Researcher: The target is holo-[acyl-carrier-protein] synthase from Mycoplasma genitalium: MVVGIGIDVVQLKRFLTLVETSDCFAKRLLTSNELNSYWKLNNNQRANFLAVHWTLKEAIYKATSHIKPLFTKLEIYKLNNQYRCEFIQNINLLLSVSYTNCHVSAICLAQQNG

The starting design is an 83-residue minibinder: RKLFVPVEEGLSAEISRLAEDRYRLIVIQELPSGEIRRYAVEVDDSDGDDEELFNEELLSDGALDPSDIRFAIFVAIDTYKAQ

Backbone model:
């Protein structure tokens, strides 16, 4: 049963200046594992990484707003070329991301497993 | 004590500390029309990871996308702490 849907869209340029000025935003957004991957990236890759993770976690938050999950505890990973996030036992998250050279969009469907 | 934070074009915040890990923000959004909207938010940042406790009443009054408000909150708190 679908219990929530969320969508978010951001301009990639929003994150370009953030990656040049400090790591503080990344530390508020990313899990420890995601931060480890993030630090291995150059600045353009970091901006894209933040944009994708922000947009996904916003979509998840909007789909699960009755729970108000913490972004630093939402671990995003890829399996079989699909974005995934382990959430809580009874809720399965279906995620998708699309982007242009200027924007990132993400959608989340939250399904309760009966 | 009160700090003004320019977040990005058309998006800024005023932030002040209420207590050790509690902040009051006024997020200020300038729409393309020139209309100015203000959103009052109180945030509890006790763990850094436990993110804000919103007082969510003002987000329903015409916020175009609450994602922008949350973005401004993230940036403003980090800026305040860096002083």
């Amino acid at each position: 049963m679908v219990v929530g849907i969320g969508i978010d869209v951001v301009q990639l340029k929003r994150f370009l200046t953030l990656v040049e000025t400090s790591d503080c935003f990344a530390k508020r957004l990313l899990t420890s594992n995601e931060l480890n991957s993030y630090w291995k990236l150059n600045n353009n890759q970091r901006a894209n990484f933040l944009a994708v993770h922000w947009t996904l976690k916003e979509a998840i938050y909007k789909a699960t707003s009755h729970i108000k999950p913490l972004f630093t505890k939402l671990e995003i990973y890829k399996l079989n070329n699909q974005y995934r996030c382990e959430f809580i036992q009874n809720i399965n998250l279906l995620l998708s991301v699309s982007y242009t050279n200027c924007h990132v969009s993400a959608i989340c469907l939250a399904q309760q497993n009966g | 004590r009160k700090l003004f934070v320019p977040v990005e074009e058309g998006l800024s915040a005023e932030i002040s500390r209420l207590a050790e890990d509690r902040y009051r923000l006024i997020v200020i959004q300038e729409l393309p029309s020139g209309e100015i909207r203000r959103y009052a938010v109180e945030v509890d940042d006790s763990d850094g990871d436990d993110e804000e406790l919103f007082n969510e009443e003002l987000l329903s009054d015409g916020a175009l996308d609450p994602s922008d408000i949350r973005f401004a909150i993230f940036v403003a708190i980090d800026t305040y702490k860096a002083q």

Where do they meet?

Modeller: The binder's helix lies against a largely helical site, where the target's Phe15, Leu18, Phe25, Trp54 and Phe71 offer hydrophobic surface alongside its charged Asp8, Arg14, Arg28, Glu58 and Lys62. All structures and outcomes here are computed, not measured.

Researcher: The first round is F71V. The binder's own Phe71, in its helix, rests against target Arg14, Phe15, Leu18, Phe25 and Trp54. What happens?

Modeller: The mutation is predicted to diminish binding greatly, and no reliable pose emerges. Valine is probably too small to cover that surface.

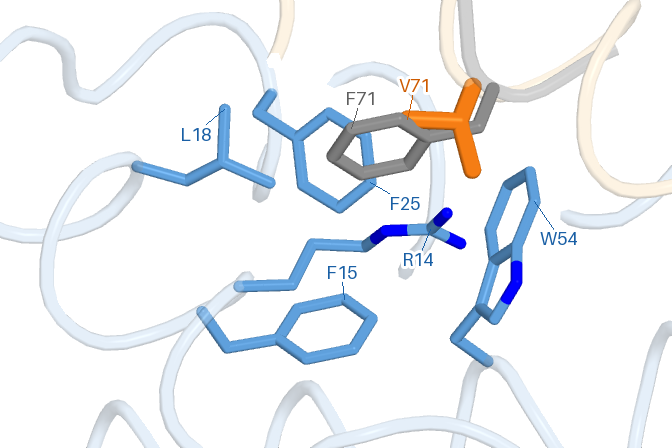
F71V, with the old side chain gray, the new one orange, and target Arg14, Phe15, Leu18, Phe25 and Trp54 blue. The close-ups each come from a single predicted structure, whose polar contacts are dashed; the text follows the consensus of the predictions, so the two can differ.

Researcher: What about D49T, at a loop aspartate that contacts target Thr72?

Modeller: It is predicted to be beneficial and becomes the baseline. Thr49 lies against target Leu70 instead, whose nonpolar side chain may prefer threonine to a charged group.

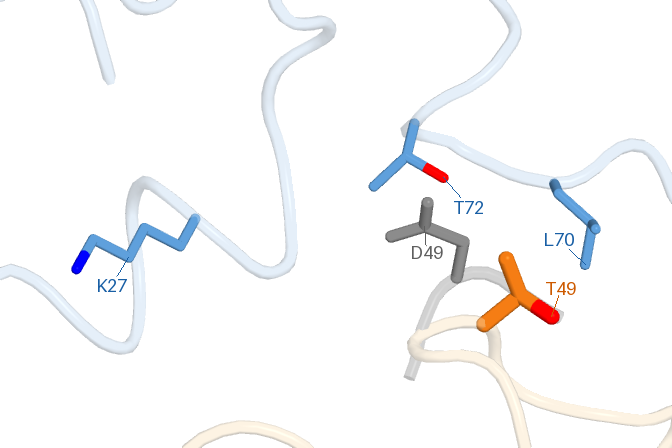
D49T with target Lys27, Leu70 and Thr72.

Researcher: Lys81, in the binder's helix, sits near target Arg28, another positive charge. How does K81Q fare?

Modeller: The modelled interaction gets weaker, so lysine stays. Gln81 hydrogen-bonds to Arg28, but binder Ser67 loses a hydrogen bond to target Trp54, which may outweigh the local gain.

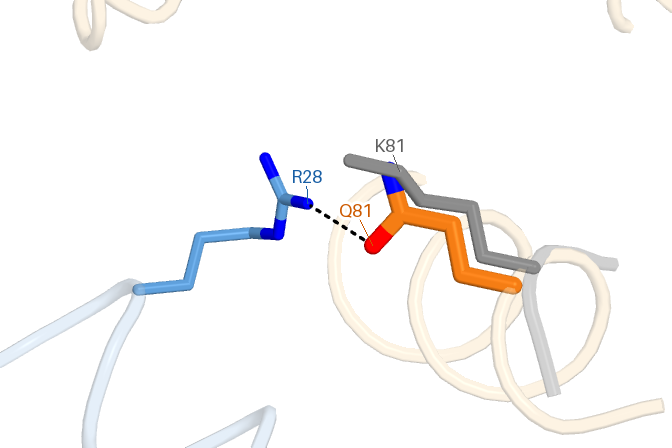
K81Q with target Arg28.

Researcher: And D68Y? That helix aspartate forms a salt bridge with target Arg14.

Modeller: It is predicted to be deleterious. Tyr68 leans on Arg14 and binder Phe74 reaches target Leu29, but the salt bridge goes, as does binder Ser67's bond to target Trp54. The added packing apparently cannot replace those polar contacts.

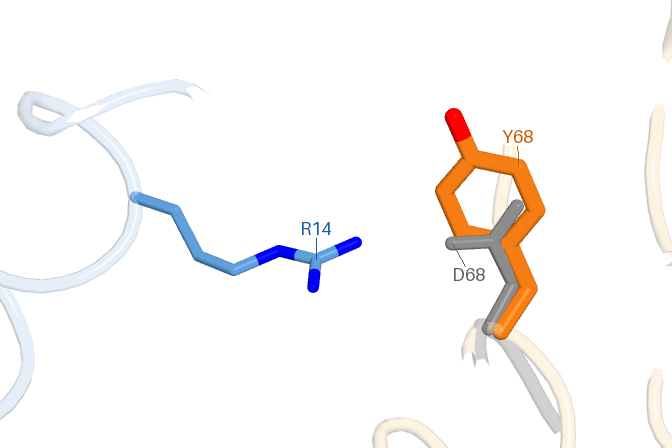
D68Y with target Arg14.

Researcher: The binder's neighbouring Ser67 hydrogen-bonds to target Asp8 and Trp54 and touches Glu58. What does S67I do?

Modeller: Predicted binding falls sharply, with no dependable placement of the binder. Isoleucine lacks the hydroxyl and likely crowds this polar spot.

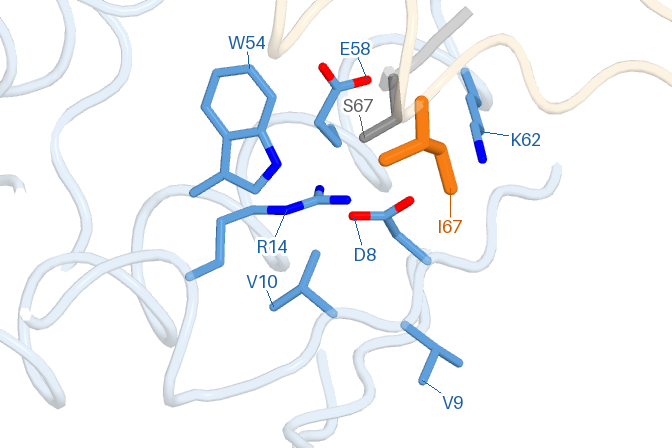
S67I with target residues including Asp8, Trp54 and Glu58.

Researcher: E51Q changes a strand glutamate with no lasting target contact. What is the result?

Modeller: It is predicted to boost binding and joins D49T in the baseline. Gln51 makes no lasting contact either, so contacts don't explain the gain. Less negative charge in this acidic stretch of the binder might help.

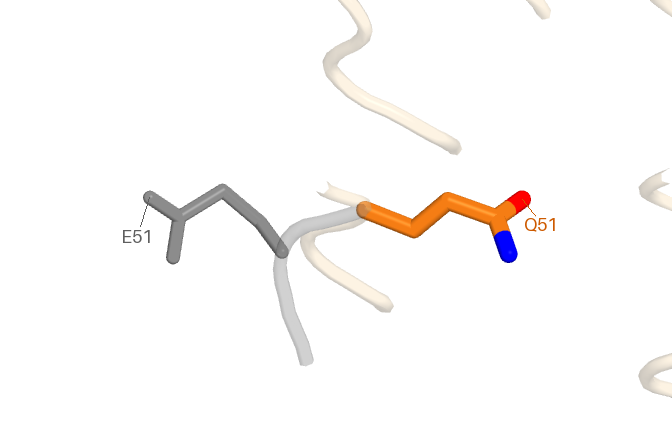
E51Q, with no target residue near enough to draw.

Researcher: In the binder's helix, Arg70 forms a salt bridge with target Glu58 and lies against Tyr61. What about R70Y?

Modeller: The modelled interaction gets much weaker, and the pose becomes uncertain. Tyrosine cannot supply the positive charge that Glu58 presumably favors.

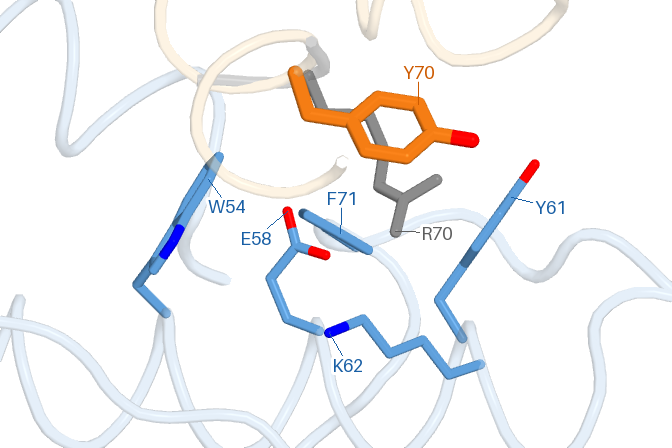
R70Y with target residues including Glu58 and Tyr61.

Researcher: How about L11Y, where a strand leucine just grazes target Arg14?

Modeller: This is predicted to diminish binding. Tyr11 has no persistent target contact, and binder Val75 loses touch with target Phe25. The larger side chain may shift how the binder sits.

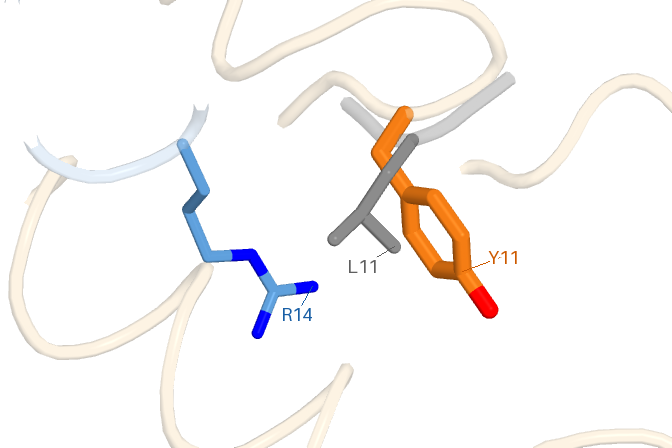
L11Y with target Arg14.

Researcher: Binder Asp50 is in a loop, without a consistent target partner. What comes of D50G?

Modeller: It is predicted to boost binding greatly, so the baseline becomes D49T+D50G+E51Q. Gly50 only brushes target Arg28, but binder Gly48 gains a backbone hydrogen bond to that arginine, and binder Asp78 now packs against it while Ile77 no longer does. Glycine's flexibility may let the loop settle around Arg28.

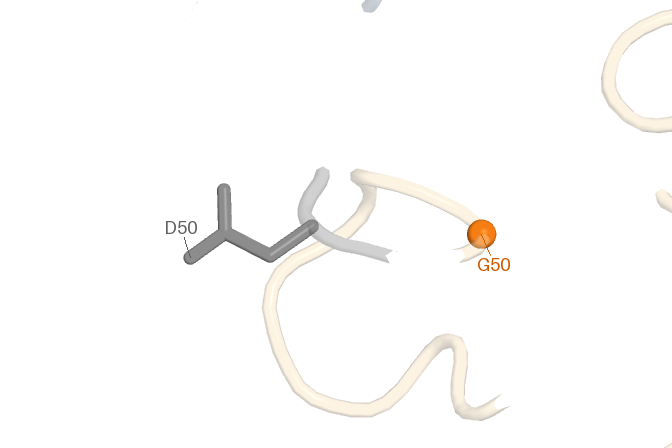
D50G, with the old binder laid onto the new pose and no target residue near enough to draw.

Researcher: The binder's helix residue Asp78 touches target Cys24 and Arg28 and forms a salt bridge with the latter. What does D78S do?

Modeller: It is predicted to be strongly deleterious. Ser78 keeps only Cys24, and binder Asp65 loses its salt bridge to target Lys62. Binder Val75 and Ile77 pick up target Leu18 and Arg28 respectively, which seems a poor exchange for the charge pairs.

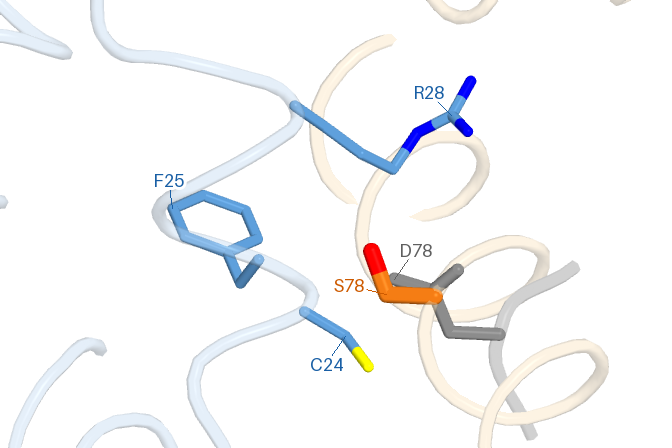
D78S with target Cys24, Phe25 and Arg28.

Researcher: Back at binder Phe71, against target Arg14, Phe15, Leu18, Phe25 and Trp54, how does F71Q compare with the baseline?

Modeller: The modelled interaction is far weaker, without a trustworthy pose. A polar amide is probably a poor match for this mostly hydrophobic patch.

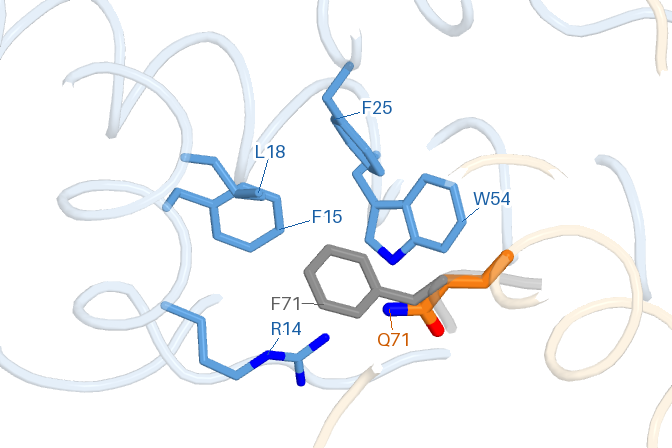
F71Q with target Arg14, Phe15, Leu18, Phe25 and Trp54.

Researcher: And F71H, putting a different ring among those same neighbours?

Modeller: It is predicted to diminish binding severely. His71 retains target Arg14, Phe25 and Trp54 but misses Phe15 and Leu18. That suggests aromaticity is not enough without phenylalanine's size and hydrophobicity.

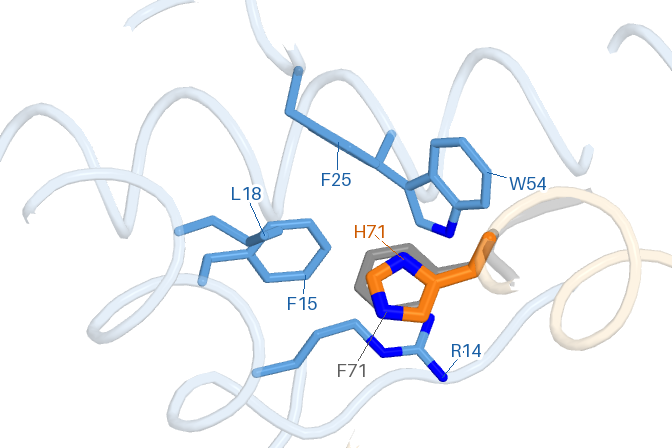
F71H with target Arg14, Phe15, Leu18, Phe25 and Trp54.

Researcher: A helical turn away, binder Phe74 meets the target's Phe25, Arg28, Trp54 and Phe71. What about F74W?

Modeller: It is predicted to be neutral, and the baseline keeps phenylalanine. Trp74 holds those partners and adds target Leu29, while binder Arg70 gains contact with target Trp54 and Phe71. There seems to be room for a larger ring, but little reward.

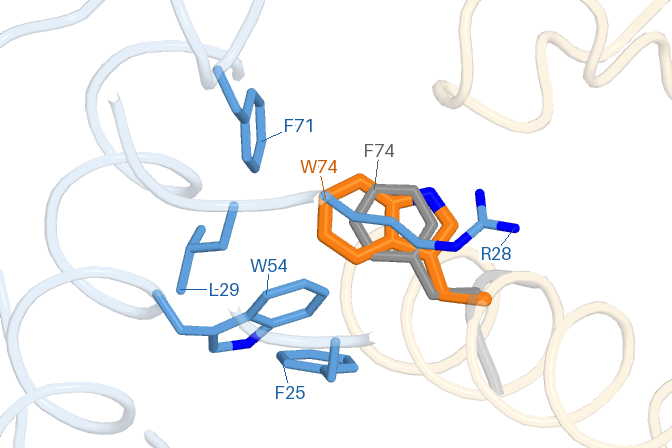
F74W with target Phe25, Arg28, Leu29, Trp54 and Phe71.

Researcher: Glu8, on the binder's first strand, makes a salt bridge with target Arg14. How does E8H fare?

Modeller: The modelled interaction weakens. His8 hydrogen-bonds to Arg14 and rests against it, but a mostly uncharged ring likely attracts arginine less than a carboxylate does.

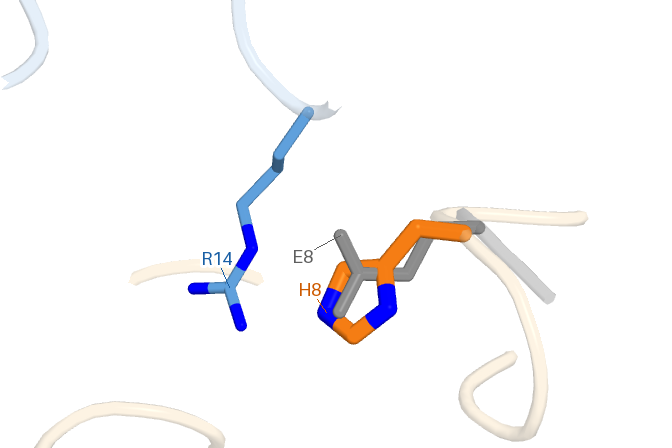
E8H with target Arg14.

Researcher: The binder's loop residue Asp65 pairs with target Lys62 and lies near the like-charged target Asp8. What happens with D65P?

Modeller: Predicted binding is about unchanged, so aspartate stays. Pro65 has no stable target contact. Losing an attraction and a repulsion together might balance out, provided the loop keeps a suitable shape.

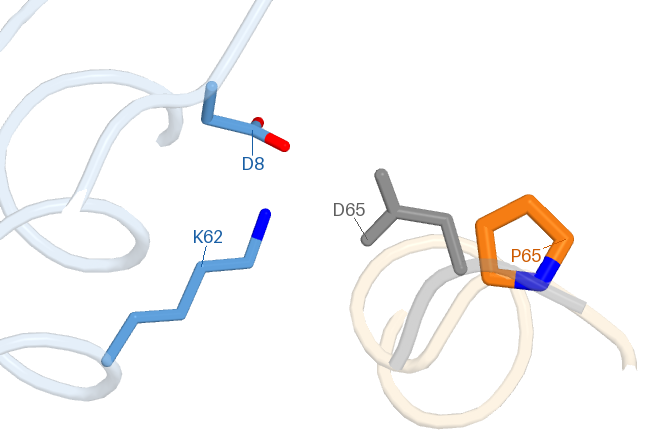
D65P with target Asp8 and Lys62.

Researcher: And D45Y, at a loop aspartate salt-bridged to target Arg28?

Modeller: This mutation is predicted to be highly deleterious. Tyr45 hardly reaches Arg28, suggesting that the charge pair is what matters here.

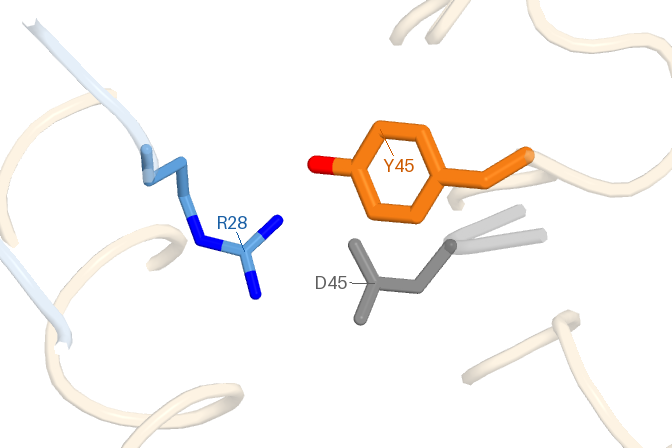
D45Y with target Arg28.

Researcher: What about F71N, at the binder phenylalanine that meets target Arg14, Phe15, Leu18, Phe25 and Trp54?

Modeller: A large loss of binding is predicted, and the binder has no well-defined placement. Asparagine is both short and polar, so it probably leaves the hydrophobic patch poorly covered.

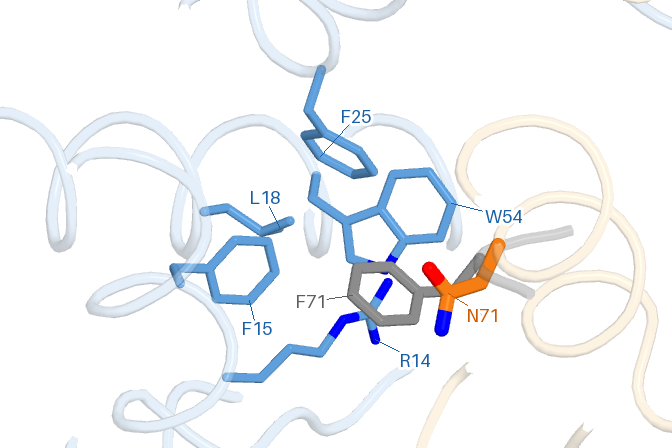
F71N with target Arg14, Phe15, Leu18, Phe25 and Trp54.

Researcher: What does D65S do, replacing the binder aspartate beside target Lys62 and Asp8?

Modeller: The modelled interaction gets much weaker. Like proline, serine keeps no regular target contact, so contacts don't explain their different outcomes. Perhaps proline's rigidity holds the loop when the salt bridge is gone, whereas serine leaves it loose.

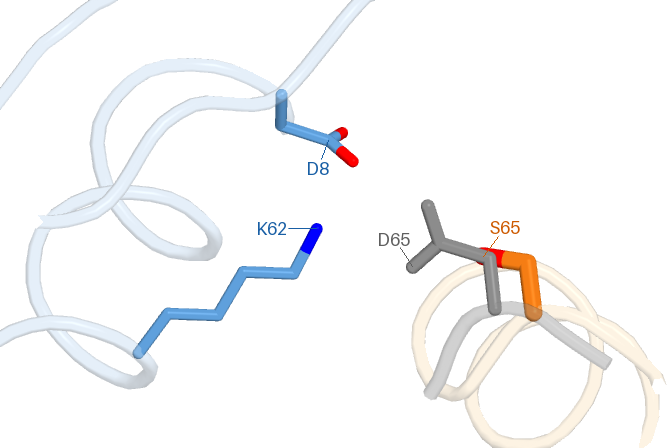
D65S with target Asp8 and Lys62.

Researcher: Which design is best overall?

Modeller: D49T+D50G+E51Q is predicted to bind far better than the start, and its interface is modelled with confidence. Its sequence is: RKLFVPVEEGLSAEISRLAEDRYRLIVIQELPSGEIRRYAVEVDDSDGTGQELFNEELLSDGALDPSDIRFAIFVAIDTYKAQ

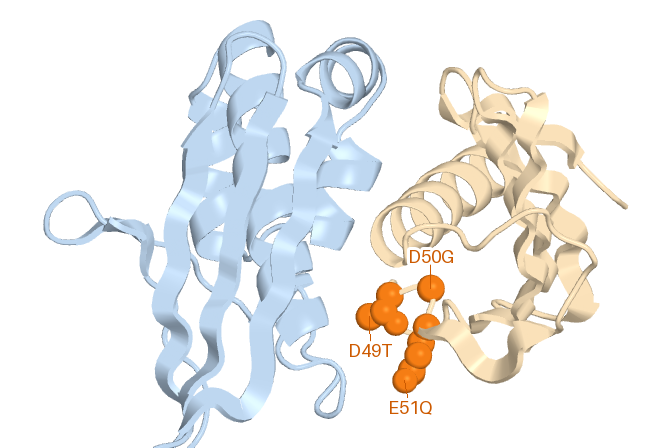
The whole final complex, with the target pale blue, the binder pale orange and the side chains that differ from the start as orange spheres.

Researcher: What does this target want from a binder?

Modeller: The predictions favor a helix that presents two large aromatic side chains to target Phe25 and Trp54. Binder position 71 prefers phenylalanine to every smaller or more polar replacement tried, while position 74 accepts phenylalanine or tryptophan. Beside them, binder Ser67 supplies a small hydroxyl for target Asp8 and Trp54, and binder Arg70 a positive charge for target Glu58.

Around that core, they favor acidic partners for the target's arginines: binder Glu8 and Asp68 for Arg14, and binder Asp45 and Asp78 for Arg28. Where the binder's acids lack such partners, at positions 49 to 51, uncharged threonine, glycine and glutamine do better, with glycine giving the largest predicted gain.

The predictions argue against trading salt bridges for bulky rings, putting tyrosine at binder position 11, or replacing binder Lys81 with glutamine merely to relieve a repulsion. At binder position 65, they favor aspartate or proline over serine.